# Exploring an antibody interface with a Corynebacterium YbjN domain-containing protein

The starting design is an antibody Fv that sits against helices and loops of a YbjN domain-containing protein from Corynebacterium, mostly through its heavy chain.

Target sequence: MTSNTPTPYEPQRAVAILDENGIRSELRGDNLLVGFTDLVVQFTVASDQLTATGVWRGTLPISASAQLLSACTTFNETQVFPTMSFERQGDTLSVFLRRGTDVTYGLSYNQLGAWLISTLEQCGNAAHWLAQIFPDSVDWDDEPAS

Starting design: VH: EVQLVESGGGLIQPGGSLRLSCVVSGFTFSLVDLSWIRQAPGKGLEWVSVIDTAEKAYYADSVKGRFTISRDSSQNTLYLQMNSLRAEDTAVYYCARLGYPKGAWGQGTLVTVSS VL: DIQMTQSPSPLSASVGDRVTITCQASQDISSYLNWYQQKPGKAPKLLIHDATKLAAGVPSRFSGSGSGTDFTFTISSLQPEDIATYYCQQEYTKRRTFGGGTKVEIK

Backbone model:
Amino acid sequence: MTSNTPTPYEPQRAVAILDENGIRSELRGDNLLVGFTDLVVQFTVASDQLTATGVWRGTLPISASAQLLSACTTFNETQVFPTMSFERQGDTLSVFLRRGTDVTYGLSYNQLGAWLISTLEQCGNAAHWLAQIFPDSVDWDDEPAS
Amino acid sequence: EVQLVESGGGLIQPGGSLRLSCVVSGFTFSLVDLSWIRQAPGKGLEWVSVIDTAEKAYYADSVKGRFTISRDSSQNTLYLQMNSLRAEDTAVYYCARLGYPKGAWGQGTLVTVSS
Amino acid sequence: DIQMTQSPSPLSASVGDRVTITCQASQDISSYLNWYQQKPGKAPKLLIHDATKLAAGVPSRFSGSGSGTDFTFTISSLQPEDIATYYCQQEYTKRRTFGGGTKVEIK
């Protein structure tokens, strides 16, 4: 078997690729989670589609919905992936990043690696862009004063 | 193949400034935390600084306010700006991707702070 | 900063001996502790992560235990190639502080 031979998707294949790139992950059944300071990305499979769902750590007040809609529209018009959207989560708005790929016929090692890494990189870029336009949403107190 | 190559070390007088560089290849630079670690001659490892995937920087107390970590993802280069250098900053400086799942270290660059 | 205190340092032992190194954190760090081996002139190598889990390719004579503030690293039967300095390092916070190191020598 070569690295160019399509093989059925299994989450363990994704874990191996992430490990080789120094990226920590957590596997819960078929759900693969990758955490960053400002973003969590979940990989799931349903109906022969592998889907990445990123959740940006920042939140906005509900009153900012028009501004956030404009930001999502701008992002989606200029970027092929991921797709940016937002949802109400209780008293706040949360931003989501999504990308899917068909895995009906499997993926080669190189195809899966390229897809995983490009997806994570672009989700990270989106999170950085969101932090620039909504700086009040990323003022987190992650460490006590020392 | 993962490679981290430090440069910019040298001899500097106390109070001086120096900028270290670390050129990275073989992994996606923006998806991992990257650290500077130093080791004084004959001494142990000391963590100096880290920049995380959100570009947030953290510093050891001994260097806070004097050192600044940054990175340029377009150049795959990590930087450490060292100002107000002191004799106790003399060490080999490593850039590294620390910890699990897979760590990687450069070969180090020597900084000597002496009158 | 979270202070990491290692003991003993240094340590001398014979080939075949069980070697134990301890590491104490100044606050609860759960199980976010790594153990590294550094041989002279070389970059450190990760041996144990998450306090107890062996890194890939690391011999089974190495092990780790503990959680919270008290951690132990063990070499079940010391080999000549295990001469090195060993470091604990916490990963509970972004400020990834190291212990002072334990130099292991053969008597």
């Amino acid at each position: 078997m070569t690295s160019n031979t399509p093989t059925p998707y299994e989450p363990q294949r994704a874990v191996a690729i992430l490990d080789e790139n120094g990226i920590r992950s957590e596997l819960r059944g078929d759900n693969l989670l990758v955490g960053f300071t400002d973003l969590v990305v979940q990989f799931t499979v349903a109906s022969d589609q592998l889907t990445a769902t990123g959740v940006w750590r920042g939140t906005l007040p509900i009153s900012a919905s028009a501004q956030l809609l404009s930001a999502c529209t701008t992002f989606n018009e200029t970027q092929v992936f991921p797709t940016m959207s937002f949802e109400r989560q209780g008293d706040t708005l949360s931003v989501f990043l999504r990308r899917g790929t068909d895995v009906t016929y499997g993926l080669s090692y190189n195809q899966l690696g390229a897809w995983l890494i490009s997806t994570l990189e672009q989700c990270g870029n989106a999170a950085h862009w969101l932090a620039q336009i909504f700086p009040d949403s990323v003022d987190w107190d992650d460490e006590p004063a020392s | 193949e993962v490679q981290l190559v430090e440069s910019g070390g040298g001899l500097i007088q106390p109070g001086g400034s120096l900028r270290l560089s670390c050129v990275v290849s073989g992994f996606t630079f923006s998806l991992v935390d990257l650290s500077w670690i130093r080791q004084a001659p004959g001494k142990g490892l000391e963590w100096v600084s880290v920049i995380d995937t959100a570009e947030k920087a953290y510093y050891a107390d001994s260097v806070k306010g004097r050192f600044t970590i940054s990175r340029d993802s377009s150049q795959n280069t990590l930087y450490l700006q060292m100002n107000s250098l002191r004799a106790e900053d003399t060490a080999v400086y490593y850039c590294a991707r620390l910890g699990y799942p897979k760590g990687a270290w450069g070969q180090g660059t020597l900084v000597t702070v002496s009158s | 900063d979270i202070q990491m205190t290692q003991s003993p340092s240094p340590l001398s032992a014979s080939v075949g001996d069980r070697v134990t190194i301890t590491c104490q954190a100044s606050q609860d760090i759960s199980s976010y502790l790594n153990w590294y081996q550094q041989k002279p002139g070389k970059a450190p190598k990760l041996l144990i992560h998450d306090a107890t889990k062996l890194a890939a390719g690391v011999p089974s004579r190495f092990s780790g235990s503990g959680s919270g503030t008290d951690f132990t690293f063990t070499i079940s039967s010391l080999q000549p190639e295990d001469i090195a300095t060993y470091y604990c390092q916490q990963e509970y916070t972004k400020r990834r502080t190291f212990g002072g190191g334990t130099k292991v020598e053969i008597k």

Residues are numbered sequentially along each chain. Heavy Leu31 nestles among target Ile23, Phe36, Ile117, Leu120 and Glu121. Heavy CDR-H2 meets the target around Thr37, CDR-H3 covers target Asp19 to Arg24, and light Asp50 forms a salt bridge with that arginine. All structures and binding effects here are computed, and would need experiments to confirm them.

## Heavy L31G + Y58I

Q: What happens with glycine in CDR-H1 and isoleucine in CDR-H2?

A: Heavy L31G + Y58I is a far poorer predicted binder than the start. No reliable pose emerges to show new contacts. Removing leucine plausibly empties a hydrophobic patch, but replacing heavy Tyr58, which rests against target Glu143, may also contribute.

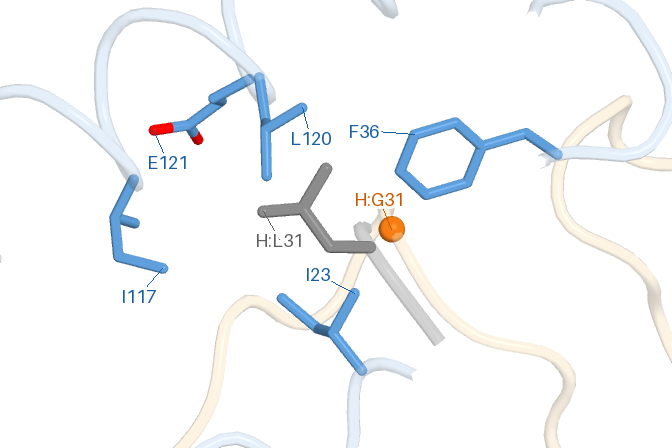
Heavy L31G laid onto the earlier pose, with the old side chain gray, the new residue orange, and target Ile23, Phe36, Ile117, Leu120 and Glu121 blue. Dashes in these pictures mark polar contacts in a single prediction; some don't hold up in repeat predictions, and the text doesn't count them.

## Heavy D52N

Q: What if a CDR-H2 aspartate becomes a neutral amide?

A: Predicted affinity is lower with heavy D52N. Both residues touch and hydrogen-bond to target Thr37, so the local contacts do not explain the drop. Elsewhere, CDR-H3 gains hydrogen bonds while packing against target Ile117 is lost.

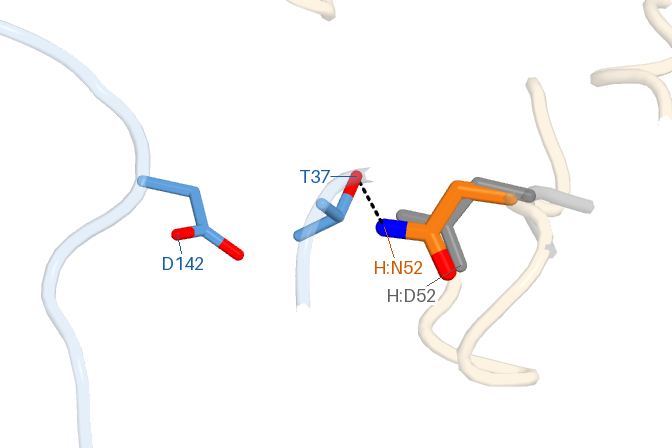
Heavy D52N beside target Thr37 and Asp142.

## Heavy Y58N + Y100G

Q: How does replacing tyrosines in CDR-H2 and CDR-H3 play out?

A: Heavy Y58N + Y100G makes a poorer predicted binder. Heavy Asn58 gives up the tyrosine's contact with target Glu143, and heavy Gly100 only grazes target Arg24, where the ring had rested. That arginine also loses heavy Pro101, though it gains a salt bridge to light Glu91. Reduced packing is a likely cause, with neither mutation isolated.

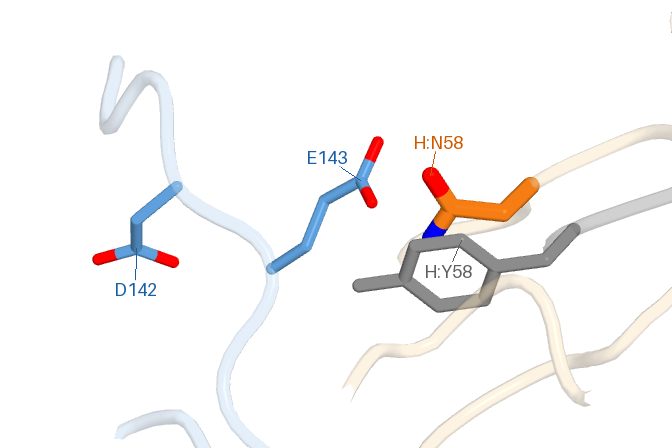
Heavy Y58N beside target Asp142 and Glu143.

## Heavy T28R

Q: What does a positive charge do in CDR-H1?

A: Heavy T28R leaves predicted affinity about the same, so the start remains the best design so far. Arginine keeps threonine's contacts with target Ile117 and Glu121 and adds a salt bridge to the latter. The cost of desolvating those charges may cancel their attraction.

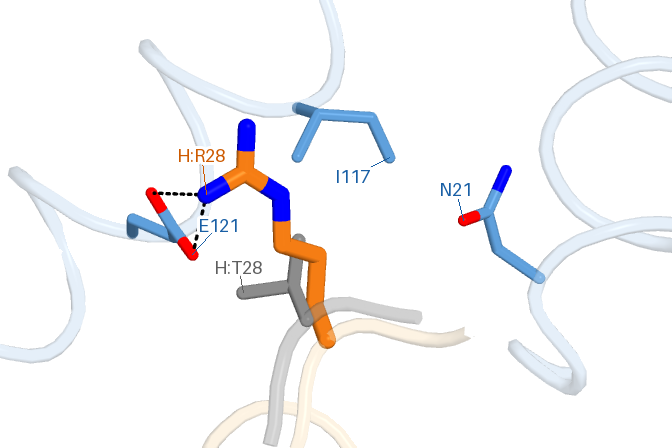
Heavy T28R with target Asn21, Ile117 and Glu121.

## Heavy F27L

Q: What if the neighboring aromatic ring gives way to leucine?

A: Heavy F27L is a better predicted binder and is carried forward. Either side chain only brushes the target, but heavy Thr28 now hydrogen-bonds to target Asn21, including backbone to backbone. Heavy Arg97 shifts its hydrogen bond from the backbone of target Asn21 to Gly22, and contacts with target Ile117 disappear. Leucine may help indirectly by letting CDR-H1 settle differently.

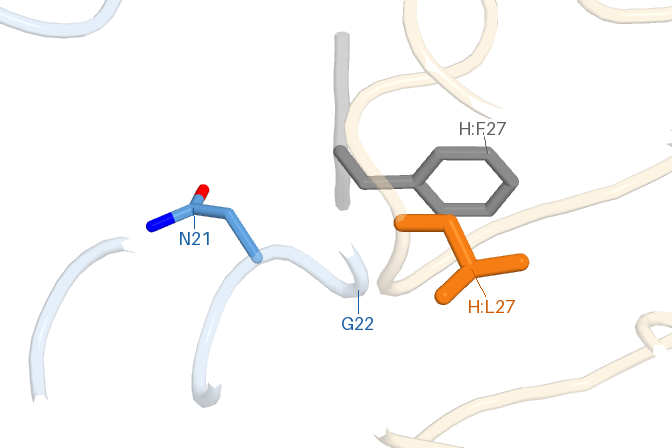
Heavy F27L near target Asn21 and Gly22.

## Heavy D52S + P101G

Q: How do smaller residues in CDR-H2 and CDR-H3 fare?

A: With heavy D52S + P101G, predicted affinity is far lower than for the best design so far, and the pose is uncertain. Before, heavy Asp52 hydrogen-bonds to target Thr37, while heavy Pro101 lies against target Asp19, Gly22, Ile23 and Arg24. Glycine may sacrifice both packing and loop rigidity, although serine could share the blame.

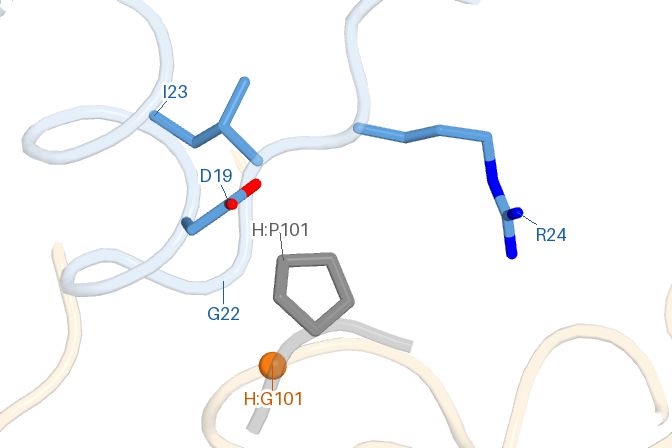
Heavy P101G with target Asp19, Gly22, Ile23 and Arg24.

## Heavy K56Y + Y58R

Q: What if a ring and a positive charge trade places in CDR-H2?

A: Predicted affinity is higher with heavy K56Y + Y58R, and both join F27L. The outgoing residues make only glancing contact at this stage. Heavy Tyr56 now leans on target Trp140 and hydrogen-bonds to the backbone of target Val138, while heavy Arg58 forms a salt bridge with target Asp142. Both appear to suit this aromatic, acidic stretch, though their contributions cannot be separated.

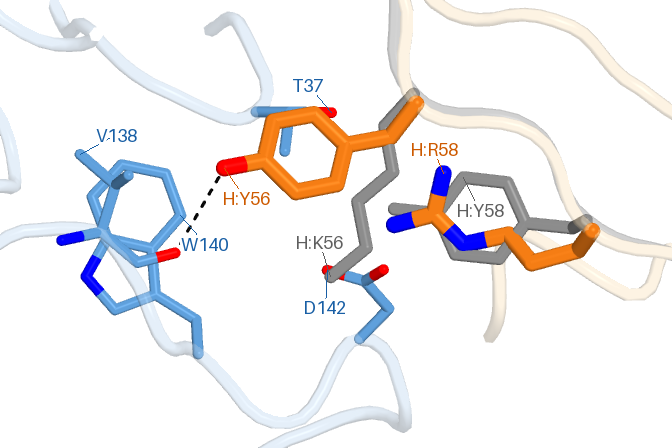
Heavy K56Y + Y58R with target Thr37, Val138, Trp140 and Asp142.

## Heavy T28V

Q: What comes of swapping a CDR-H1 hydroxyl for a methyl group?

A: Heavy T28V is a comparable predicted binder and is not kept. Threonine's hydrogen bonds with target Asn21 give way to packing against target Asn21, Ile23, Ile117 and Glu121, apparently an even trade.

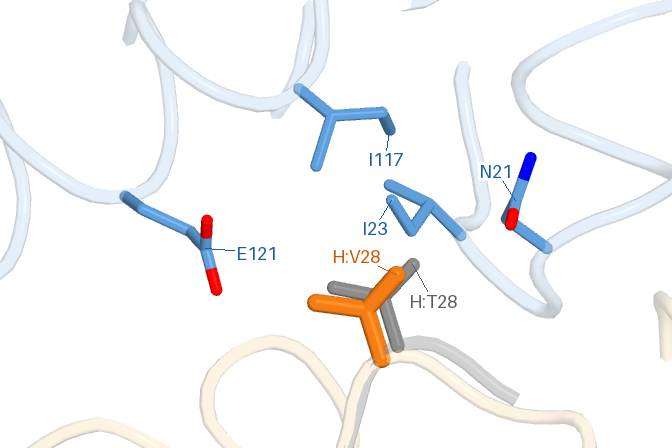
Heavy T28V among target Asn21, Ile23, Ile117 and Glu121.

## Heavy A54G

Q: What does removing a methyl group from CDR-H2 do?

A: Predicted affinity holds about steady with heavy A54G, so alanine stays. Glycine largely loses alanine's contact with target Asp38, but heavy Tyr56 picks up that residue, perhaps compensating.

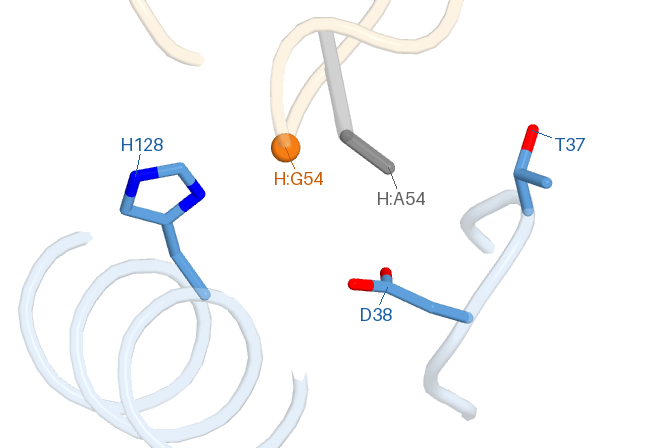
Heavy A54G near target Thr37, Asp38 and His128.

## Light T93S

Q: How does serine compare with threonine in CDR-L3?

A: Light T93S brings no clear change in predicted affinity and is set aside. Threonine skims target Glu143 and Pro144, whereas serine hydrogen-bonds to Glu143, which heavy Arg58 also now touches. The new bond may merely replace one with water.

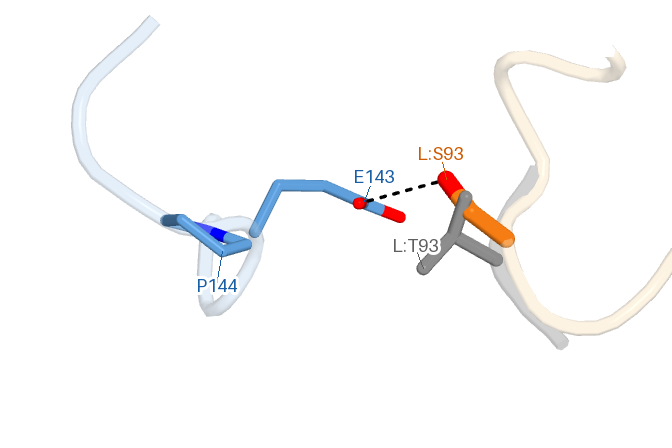
Light T93S beside target Glu143 and Pro144.

## Heavy S30T

Q: What about the reverse swap in CDR-H1?

A: Heavy S30T is a similar predicted binder, and serine is retained. Both residues scarcely reach target Glu121. Contacts appear elsewhere, including a salt bridge from heavy Lys64 to target Glu143, without evident benefit.

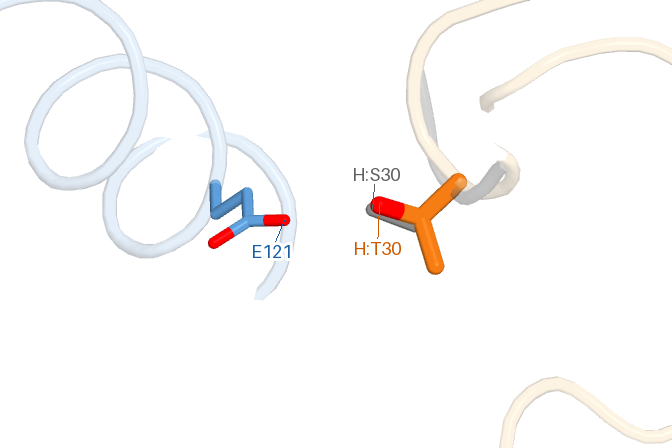
Heavy S30T near target Glu121.

## Heavy L31P

Q: What happens when proline enters CDR-H1?

A: Heavy L31P gives far lower predicted affinity, with no dependable pose. Proline probably cannot reproduce leucine's reach to target Ile23, Phe36, Leu120 and Glu121, and may also distort the loop. Made alone, this mutation shows that the position itself is sensitive.

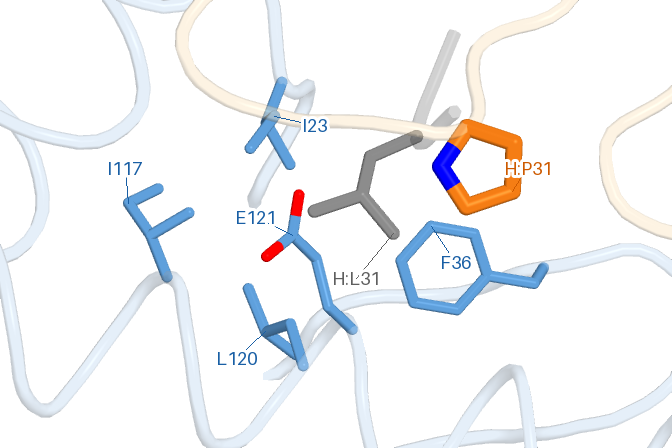
Heavy L31P laid onto the earlier pose, with target Ile23, Phe36, Ile117, Leu120 and Glu121.

## Heavy V32I

Q: What does an extra carbon do at the next CDR-H1 position?

A: Heavy V32I yields a better predicted binder and becomes the best design so far. Valine and isoleucine both sit against target Gly22, while heavy Lys102 loses its contact there. Isoleucine might fit more snugly, but the contacts offer no clear explanation.

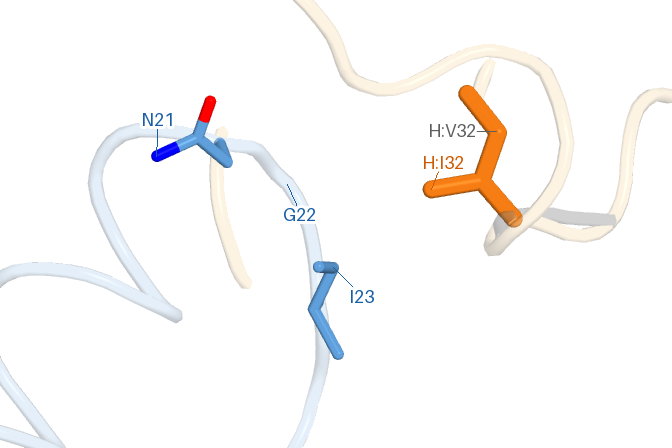
Heavy V32I beside target Asn21, Gly22 and Ile23.

## Heavy L31F + light D50T

Q: How does a ring in CDR-H1 combine with a neutral residue in CDR-L2?

A: Heavy L31F + light D50T is a far poorer predicted binder. Phenylalanine keeps leucine's partners and adds target Ile117, but its neighbors suffer. Heavy Thr28 loses its backbone hydrogen bond to target Asn21, heavy Ser30 its bond to target Glu121, and heavy Ile32 its contact with target Gly22.

Light Thr50 meanwhile reduces the salt bridge with target Arg24 to a hydrogen bond. Crowding, the lost charge or both may outweigh gains such as heavy Arg58 pairing with target Asp142.

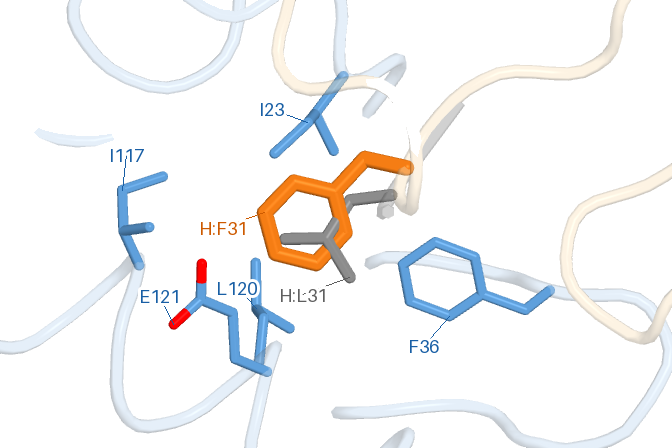
Heavy L31F among target Ile23, Phe36, Ile117, Leu120 and Glu121.

## Heavy F27L + V32I + K56Y + Y58R

The best design overall carries these mutations and is a far better predicted binder than the start, with a confidently modelled interface.

Final design: VH: EVQLVESGGGLIQPGGSLRLSCVVSGLTFSLIDLSWIRQAPGKGLEWVSVIDTAEYARYADSVKGRFTISRDSSQNTLYLQMNSLRAEDTAVYYCARLGYPKGAWGQGTLVTVSS VL: DIQMTQSPSPLSASVGDRVTITCQASQDISSYLNWYQQKPGKAPKLLIHDATKLAAGVPSRFSGSGSGTDFTFTISSLQPEDIATYYCQQEYTKRRTFGGGTKVEIK

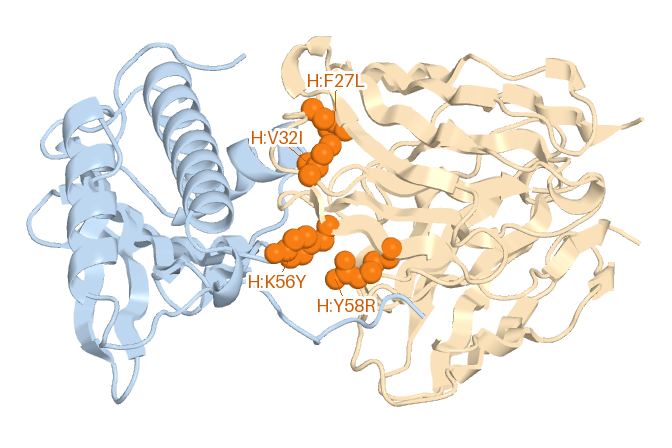
The final complex, with the target pale blue, the binder pale orange and side chains that differ from the start as orange spheres.

The predictions favor leucine at heavy 31, against the target's hydrophobic Ile23, Phe36 and Leu120, with aliphatic leucine at heavy 27 and isoleucine at heavy 32. In CDR-H2, they favor aspartate at heavy 52 beside target Thr37, and the combination of tyrosine at heavy 56 against target Trp140 with arginine at heavy 58, which finally pairs with target Glu143.

They also support keeping the rings of heavy Tyr100 and Pro101 and the charge of light Asp50, though these are only changed alongside other mutations. Avoid proline at heavy 31 and asparagine at heavy 52, and treat glycine or phenylalanine at heavy 31 with caution. An added salt bridge or hydrogen bond alone is no guarantee of higher predicted affinity for this target.